# A nanobody against a heavy metal sensor kinase

The starting design was a nanobody modelled against the heavy metal sensor signal transduction histidine kinase of *Thermodesulfovibrio*, possibly a single domain of it. It met the target with all three CDR loops and the adjoining framework. All structures and binding effects were computed, and none was measured.

Target sequence: MKKLIIKWQRLVQNNTTCPRCADTGLEIEKAYIKLKESLKHFNIEVLLEKHELTETEFNKNPLISNLILINDKPLEAWISAETGQSKCCSVCGDEECRTIQFRGNIYEAIPENLIIKASLIAASELIPIDKKSSILTIKNFK

Starting nanobody: QVQLVESGGGLVQVGGSLRLSCVVSGSYPDDSYMGWYRQAPGKRREMVADIVNGKWPLYAGSVKGRFTISRDNAKKTSYLQMNNVKPEDTGVYYCRLLYEDNYWGQGTQVTVSS

The predicted pose of the binder on its target:
Amino acid sequence: MKKLIIKWQRLVQNNTTCPRCADTGLEIEKAYIKLKESLKHFNIEVLLEKHELTETEFNKNPLISNLILINDKPLEAWISAETGQSKCCSVCGDEECRTIQFRGNIYEAIPENLIIKASLIAASELIPIDKKSSILTIKNFK
Amino acid sequence: QVQLVESGGGLVQVGGSLRLSCVVSGSYPDDSYMGWYRQAPGKRREMVADIVNGKWPLYAGSVKGRFTISRDNAKKTSYLQMNNVKPEDTGVYYCRLLYEDNYWGQGTQVTVSS
């Protein structure tokens, strides 16, 4: 069975995280449930891994917080999004935190639909294409 | 110990091109984060481009399509190709390596003039 591993990391301090990470946590849980149910039909196991960053790790690189990786590739790379920064909450001190820019919109919390979009693109790479198949590809008509 | 040395900064005209280099001495993993950050006067240091897990380039929205980050593991070098530069690209550019700890270069000045 092929595996689609969704890793999410965020700063956690005194058992709290910032509102944008808390909101992403809710969105990723919703995406995970839908992906797990849907992709089992393609012999794909969906796994959700959550990593809590310490203040020390965050201060070294604040942009590793609220980062989603799908099979080790960042969400932004899957959907050709940009990575930005915006003023963070009090949990993160004076640092700027990760944003995602996609098709003219800036997201501080990563919405369910972007997580699903990136995950489905990643899942498509797990479905084997047999070269011995008689099925013609679109490339054969150019 | 790991040390980073940036080079290639200088004066460039609006719409021009510049290539920054960062040579890393010492030993570090191929899957380290290697990136470029910049700081304009009176602003905080911001990410320009970063190679996540040694493999996946990510870009700030302000530079995507104009700047290209690359790395040559054999030469232990990161490059930032800056094309179609704008006045807002002016600042000190820092190379950064992250794997267990943060390692920064001393910076190289880029000044964009009309």

Numbering runs sequentially along each chain and follows no antibody scheme. CDR1 rested on target Ile64, CDR2 covered the surface around target Pro74, and CDR3 met target Lys60 and Asn61. Each trial mutated the parent, meaning the best nanobody so far.

## CDR1 and CDR2

Trial 1 introduced Y33W in CDR1, where Tyr33 lay against target Ile64. Predicted affinity increased, and the mutation was kept. Trp33 reached target Leu67 as well as Ile64, so its larger ring probably covered this hydrophobic patch more fully.

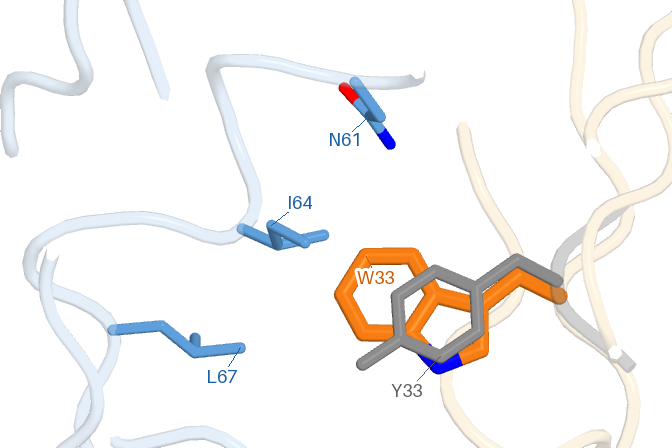
Y33W, with the old side chain gray, the new one orange, and target Asn61, Ile64 and Leu67 blue. In every panel, a dashed line is a polar contact in that particular model; the discussion ignores those that don't recur across predictions.

Trial 2 made Y59N in CDR2, where Tyr59 shared a backbone hydrogen bond with target Thr83. The mutation was predicted to stabilize the complex and was carried forward. That bond persisted, while binder Lys64 lost its bond to the backbone of target Ser80. These contacts did not explain the gain.

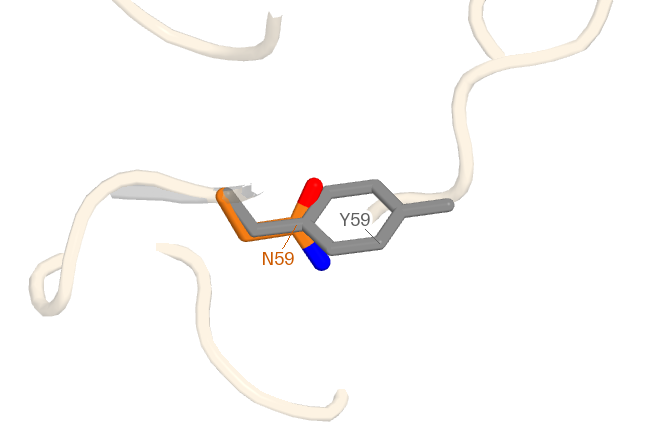
Y59N, with no target residue near enough to draw.

Trial 3 combined the reversion N59Y, at the backbone link to target Thr83, with L98I in CDR3, where Leu98 touched target Asn61. Predicted affinity decreased. Both contacts survived, binder Lys64 regained its bond to target Ser80, and binder Arg96 engaged target Lys60 and Asn61. Undoing Y59N plausibly contributed, but neither mutation was isolated here.

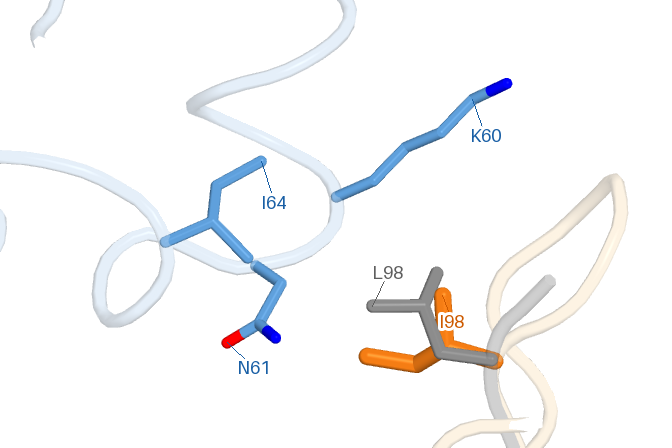
L98I beside target Lys60, Asn61 and Ile64.

Trial 4 paired V52K and L58S in CDR2. Both original residues touched target Pro74, and Leu58 also met target Glu76 and Ala77. Predicted affinity decreased sharply, and the nanobody could not be placed reliably. Polar side chains probably suited this nonpolar contact poorly, although either mutation could have been responsible.

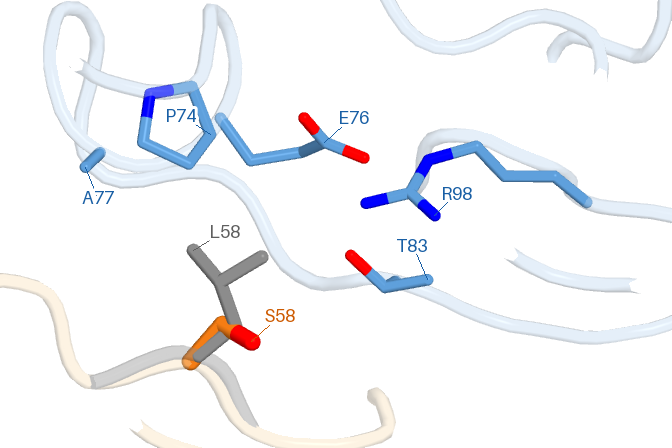
L58S, overlaid on the parent's pose, with target Pro74, Glu76, Ala77, Thr83 and Arg98.

## CDR3 and its surroundings

Trial 5 tested L98P at the CDR3 contact with target Asn61. Predicted affinity was essentially unchanged, and the parent was retained. Pro98 preserved the contact, binder Trp33 reached target Asn61 and Leu63, and binder Arg96 bonded to the backbone of target Lys60. These additions may have offset a cost of proline's constrained backbone.

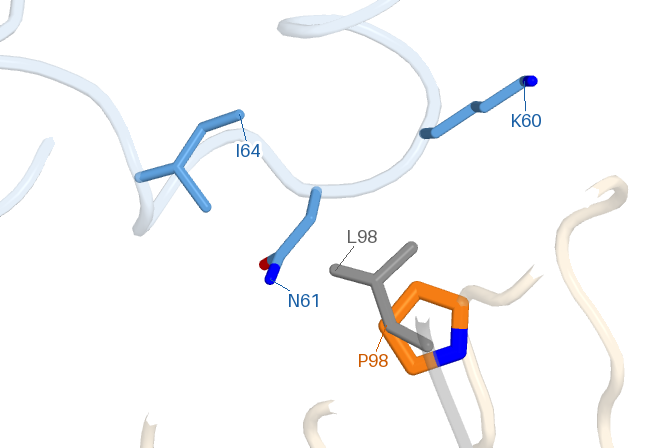
L98P beside target Lys60, Asn61 and Ile64.

In trial 6, N102R replaced a CDR3 asparagine that leaned on target Lys60 and hydrogen-bonded to its backbone. The predicted effect was neutral, so Asn102 stayed. Arg102 kept those contacts and added a bond to the backbone of target Asn59, a gain perhaps cancelled by the cost of ordering a long side chain.

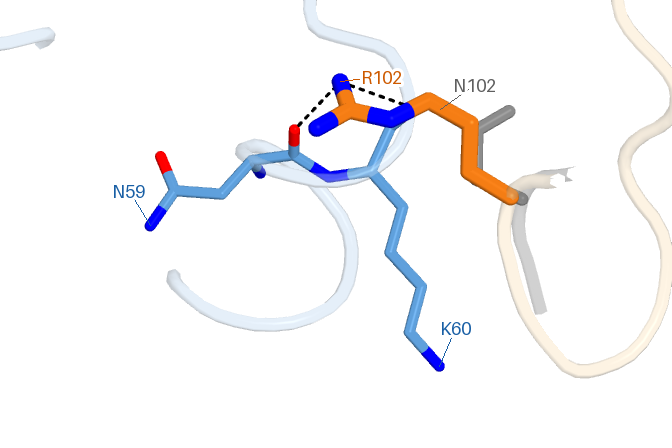
N102R beside target Asn59 and Lys60.

Trial 7 combined D50E in CDR2 with R96M in CDR3, replacing residues that only grazed target Asn61. The pair was predicted to stabilize the complex, and both joined the parent. Glu50 formed a salt bridge with target Arg98, while Met96 remained marginal. Glutamate's longer reach offered a plausible explanation, but the two contributions were not separated.

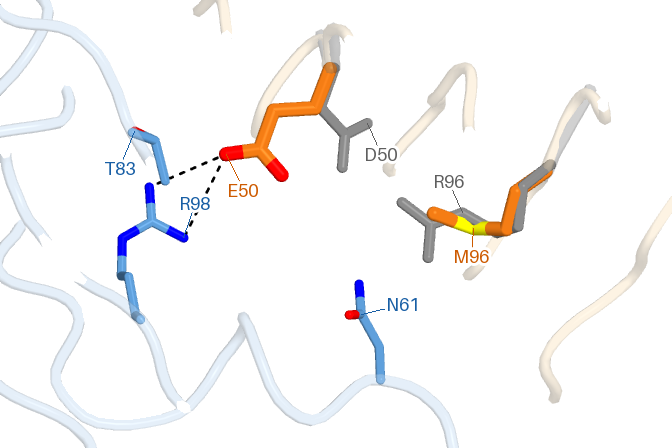
D50E and R96M with target Asn61, Thr83 and Arg98.

## Along the CDR2 face

Trial 8 placed a negative charge, through N59D, at the backbone link to target Thr83. Predicted affinity decreased. The link held and binder Gly61 also bonded to the Thr83 backbone, but binder Lys64 lost its salt bridge with target Glu82. The new carboxylate may have competed for the lysine or repelled the glutamate.

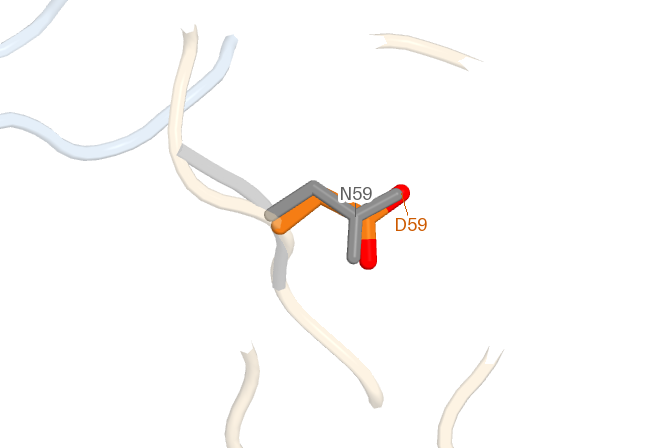
N59D, with no target residue near enough to draw.

Trial 9 made N53K, where the parent's Asn53 only brushed target Leu69 and Asp72. Predicted affinity hardly moved, and the mutation was not kept. Lys53 formed a salt bridge with target Asp72 but also approached target Lys7, so attraction and repulsion probably balanced.

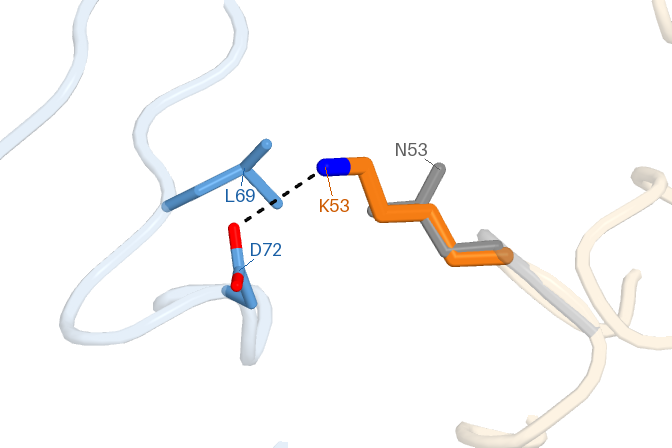
N53K beside target Leu69 and Asp72.

In trial 10, L58P replaced the leucine resting on target Pro74, Glu76 and Ala77. It was predicted to destabilize the complex severely. No dependable binding mode emerged. Proline may have removed a closely fitting contact and distorted the backbone as well.

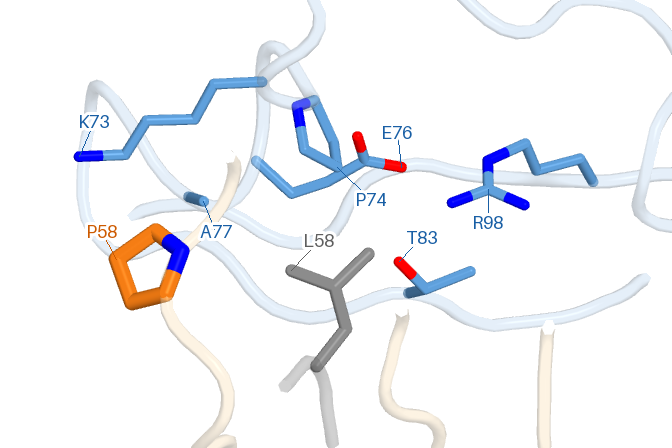
L58P, overlaid on the parent's pose, with target Lys73, Pro74, Glu76, Ala77, Thr83 and Arg98.

Trial 11 introduced W56T. Binder Trp56 had lain across target Lys73 and Pro74 and hydrogen-bonded to the backbone of target Asp72. Predicted affinity decreased greatly, and the nanobody's position became uncertain. Threonine was probably too small to replace the indole's broad surface or reach its bonding partner.

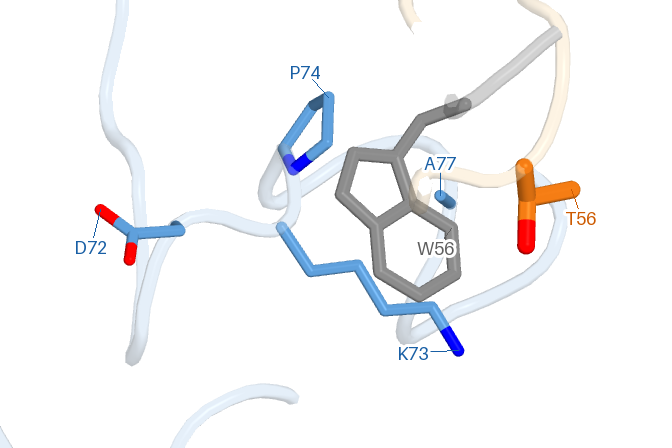
W56T, overlaid on the parent's pose, with target Asp72, Lys73, Pro74 and Ala77.

Trial 12, V52M, lengthened a side chain that touched target Pro74. The mutation was predicted to destabilize the complex. Met52 added target Leu67 and binder Arg44 settled against target Asp94, but binder Leu98 and Glu100 lost their respective contacts with target Asn61 and Lys60. The extra bulk may have nudged CDR3 away.

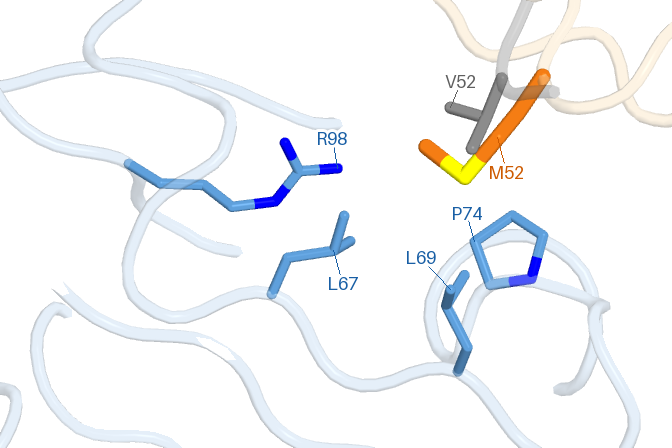
V52M among target Leu67, Leu69, Pro74 and Arg98.

## Across the three loops

Trial 13 combined L98I and D101S in CDR3. Leu98 touched target Asn61, while Asp101, salt-bridged to target Lys60 in the starting design, now only skimmed it. Predicted affinity decreased. The contacts were essentially unchanged and did not reveal whether altered branching or lost charge was responsible.

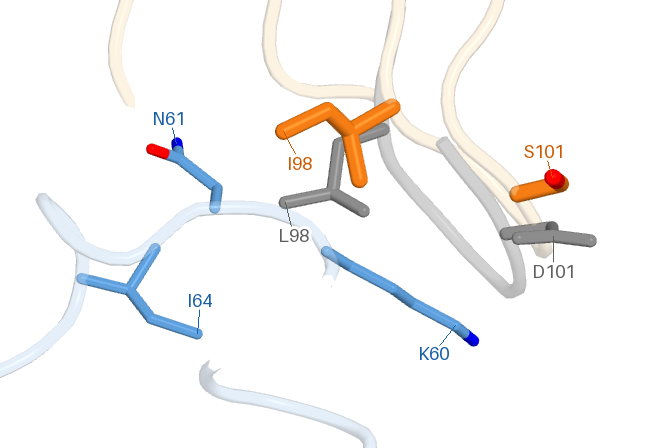
L98I and D101S with target Lys60, Asn61 and Ile64.

In trial 14, W56Q replaced the CDR2 ring that met target Asp72, Lys73 and Pro74. Strong destabilization was predicted, with no reliable docking arrangement. Glutamine can donate a hydrogen bond, so this result, like that for threonine, suggested that the large aromatic surface mattered.

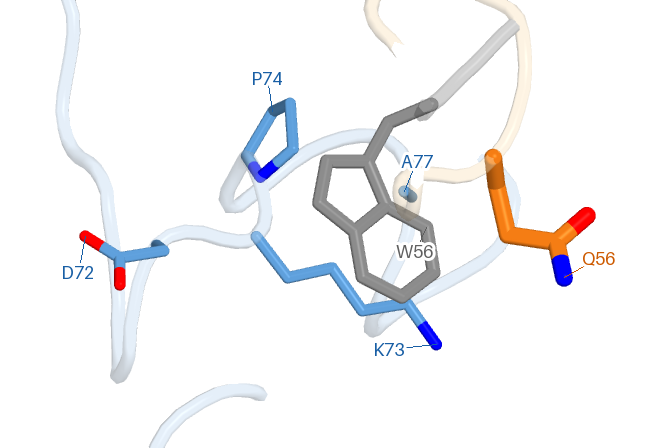
W56Q, overlaid on the parent's pose, with target Asp72, Lys73, Pro74 and Ala77.

Trial 15 made W33A at the CDR1 contact with target Ile64 and Leu67. Predicted affinity decreased steeply. Ala33 made no lasting contact, binder Glu50 lost its salt bridge with target Arg98, and binder Leu98 left target Asn61. The tryptophan probably both covered the patch and helped position its neighbours.

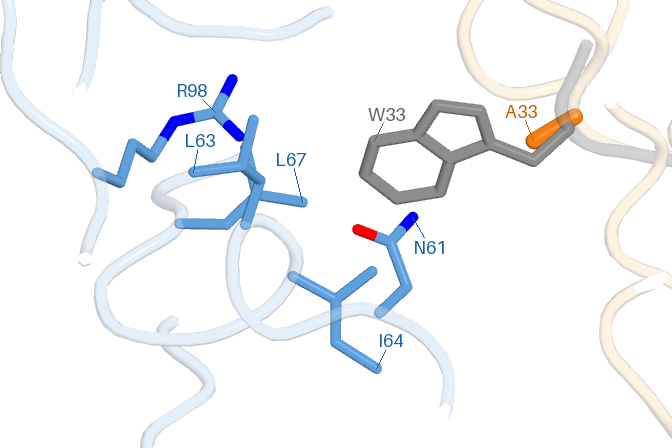
W33A with target Asn61, Leu63, Ile64, Leu67 and Arg98.

Trial 16 tested L58F at the CDR2 contact with target Pro74, Glu76 and Ala77. It was predicted to destabilize the complex greatly, and the binding geometry could not be trusted. Since phenylalanine, like proline, is nonpolar yet fared badly, the site probably depended on leucine's particular size and shape.

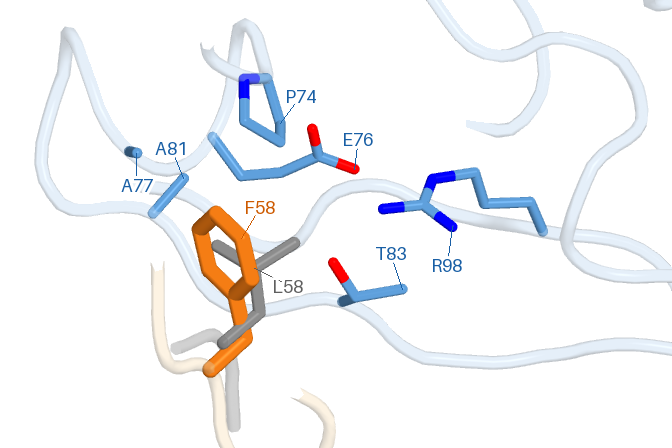
L58F, overlaid on the parent's pose, with target Pro74, Glu76, Ala77, Ala81, Thr83 and Arg98.

In trial 17, D101G replaced the CDR3 aspartate lying loosely beside target Lys60. Predicted affinity decreased. Gly101 remained peripheral, and binder Leu98 lost contact with target Asn61. Glycine may have loosened the loop, or, like serine earlier, removed a weak attraction to the lysine.

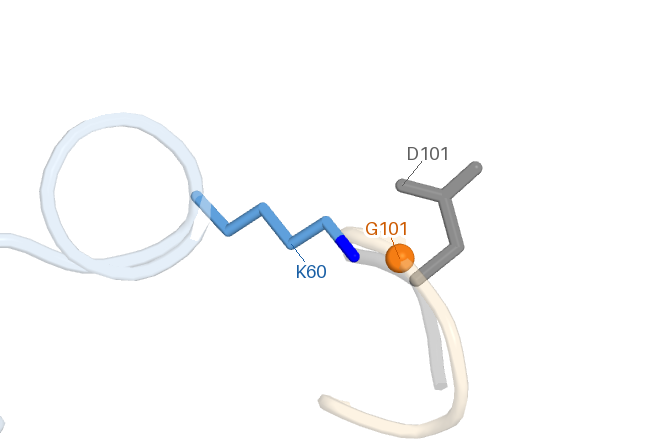
D101G beside target Lys60.

## The whole interface

The best design came from trial 7 and carried Y33W, D50E, Y59N and R96M. Its predicted affinity was far higher than the starting design's, and its interface was modelled with confidence.

Final nanobody: QVQLVESGGGLVQVGGSLRLSCVVSGSYPDDSWMGWYRQAPGKRREMVAEIVNGKWPLNAGSVKGRFTISRDNAKKTSYLQMNNVKPEDTGVYYCMLLYEDNYWGQGTQVTVSS

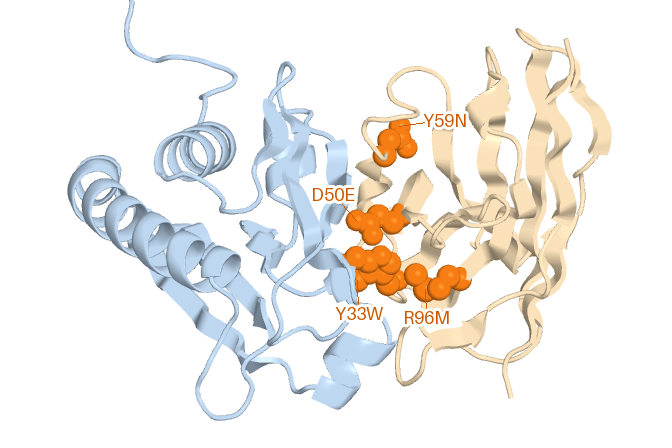
The final complex, with the target pale blue, the nanobody pale orange and the mutated side chains as orange spheres.

The predictions favored closely fitted hydrophobic side chains: binder Trp33 over target Ile64 and Leu67, and binder Val52, Trp56 and Leu58 around target Pro74. They also preferred neutral Asn59 and acidic Asp101 on the binder, along with Glu50, which reached target Arg98 but was tested only together with Met96. The binder's framework residues Tyr37, Arg44, Met47 and Lys64 supplied further contacts and were never varied.

Positive charge at binder positions 53 and 102 brought no predicted benefit. The changes to avoid, by these predictions, were shrinking Trp33 or Trp56, reshaping Leu58, enlarging Val52, making position 59 acidic and stripping Asp101 of its side chain.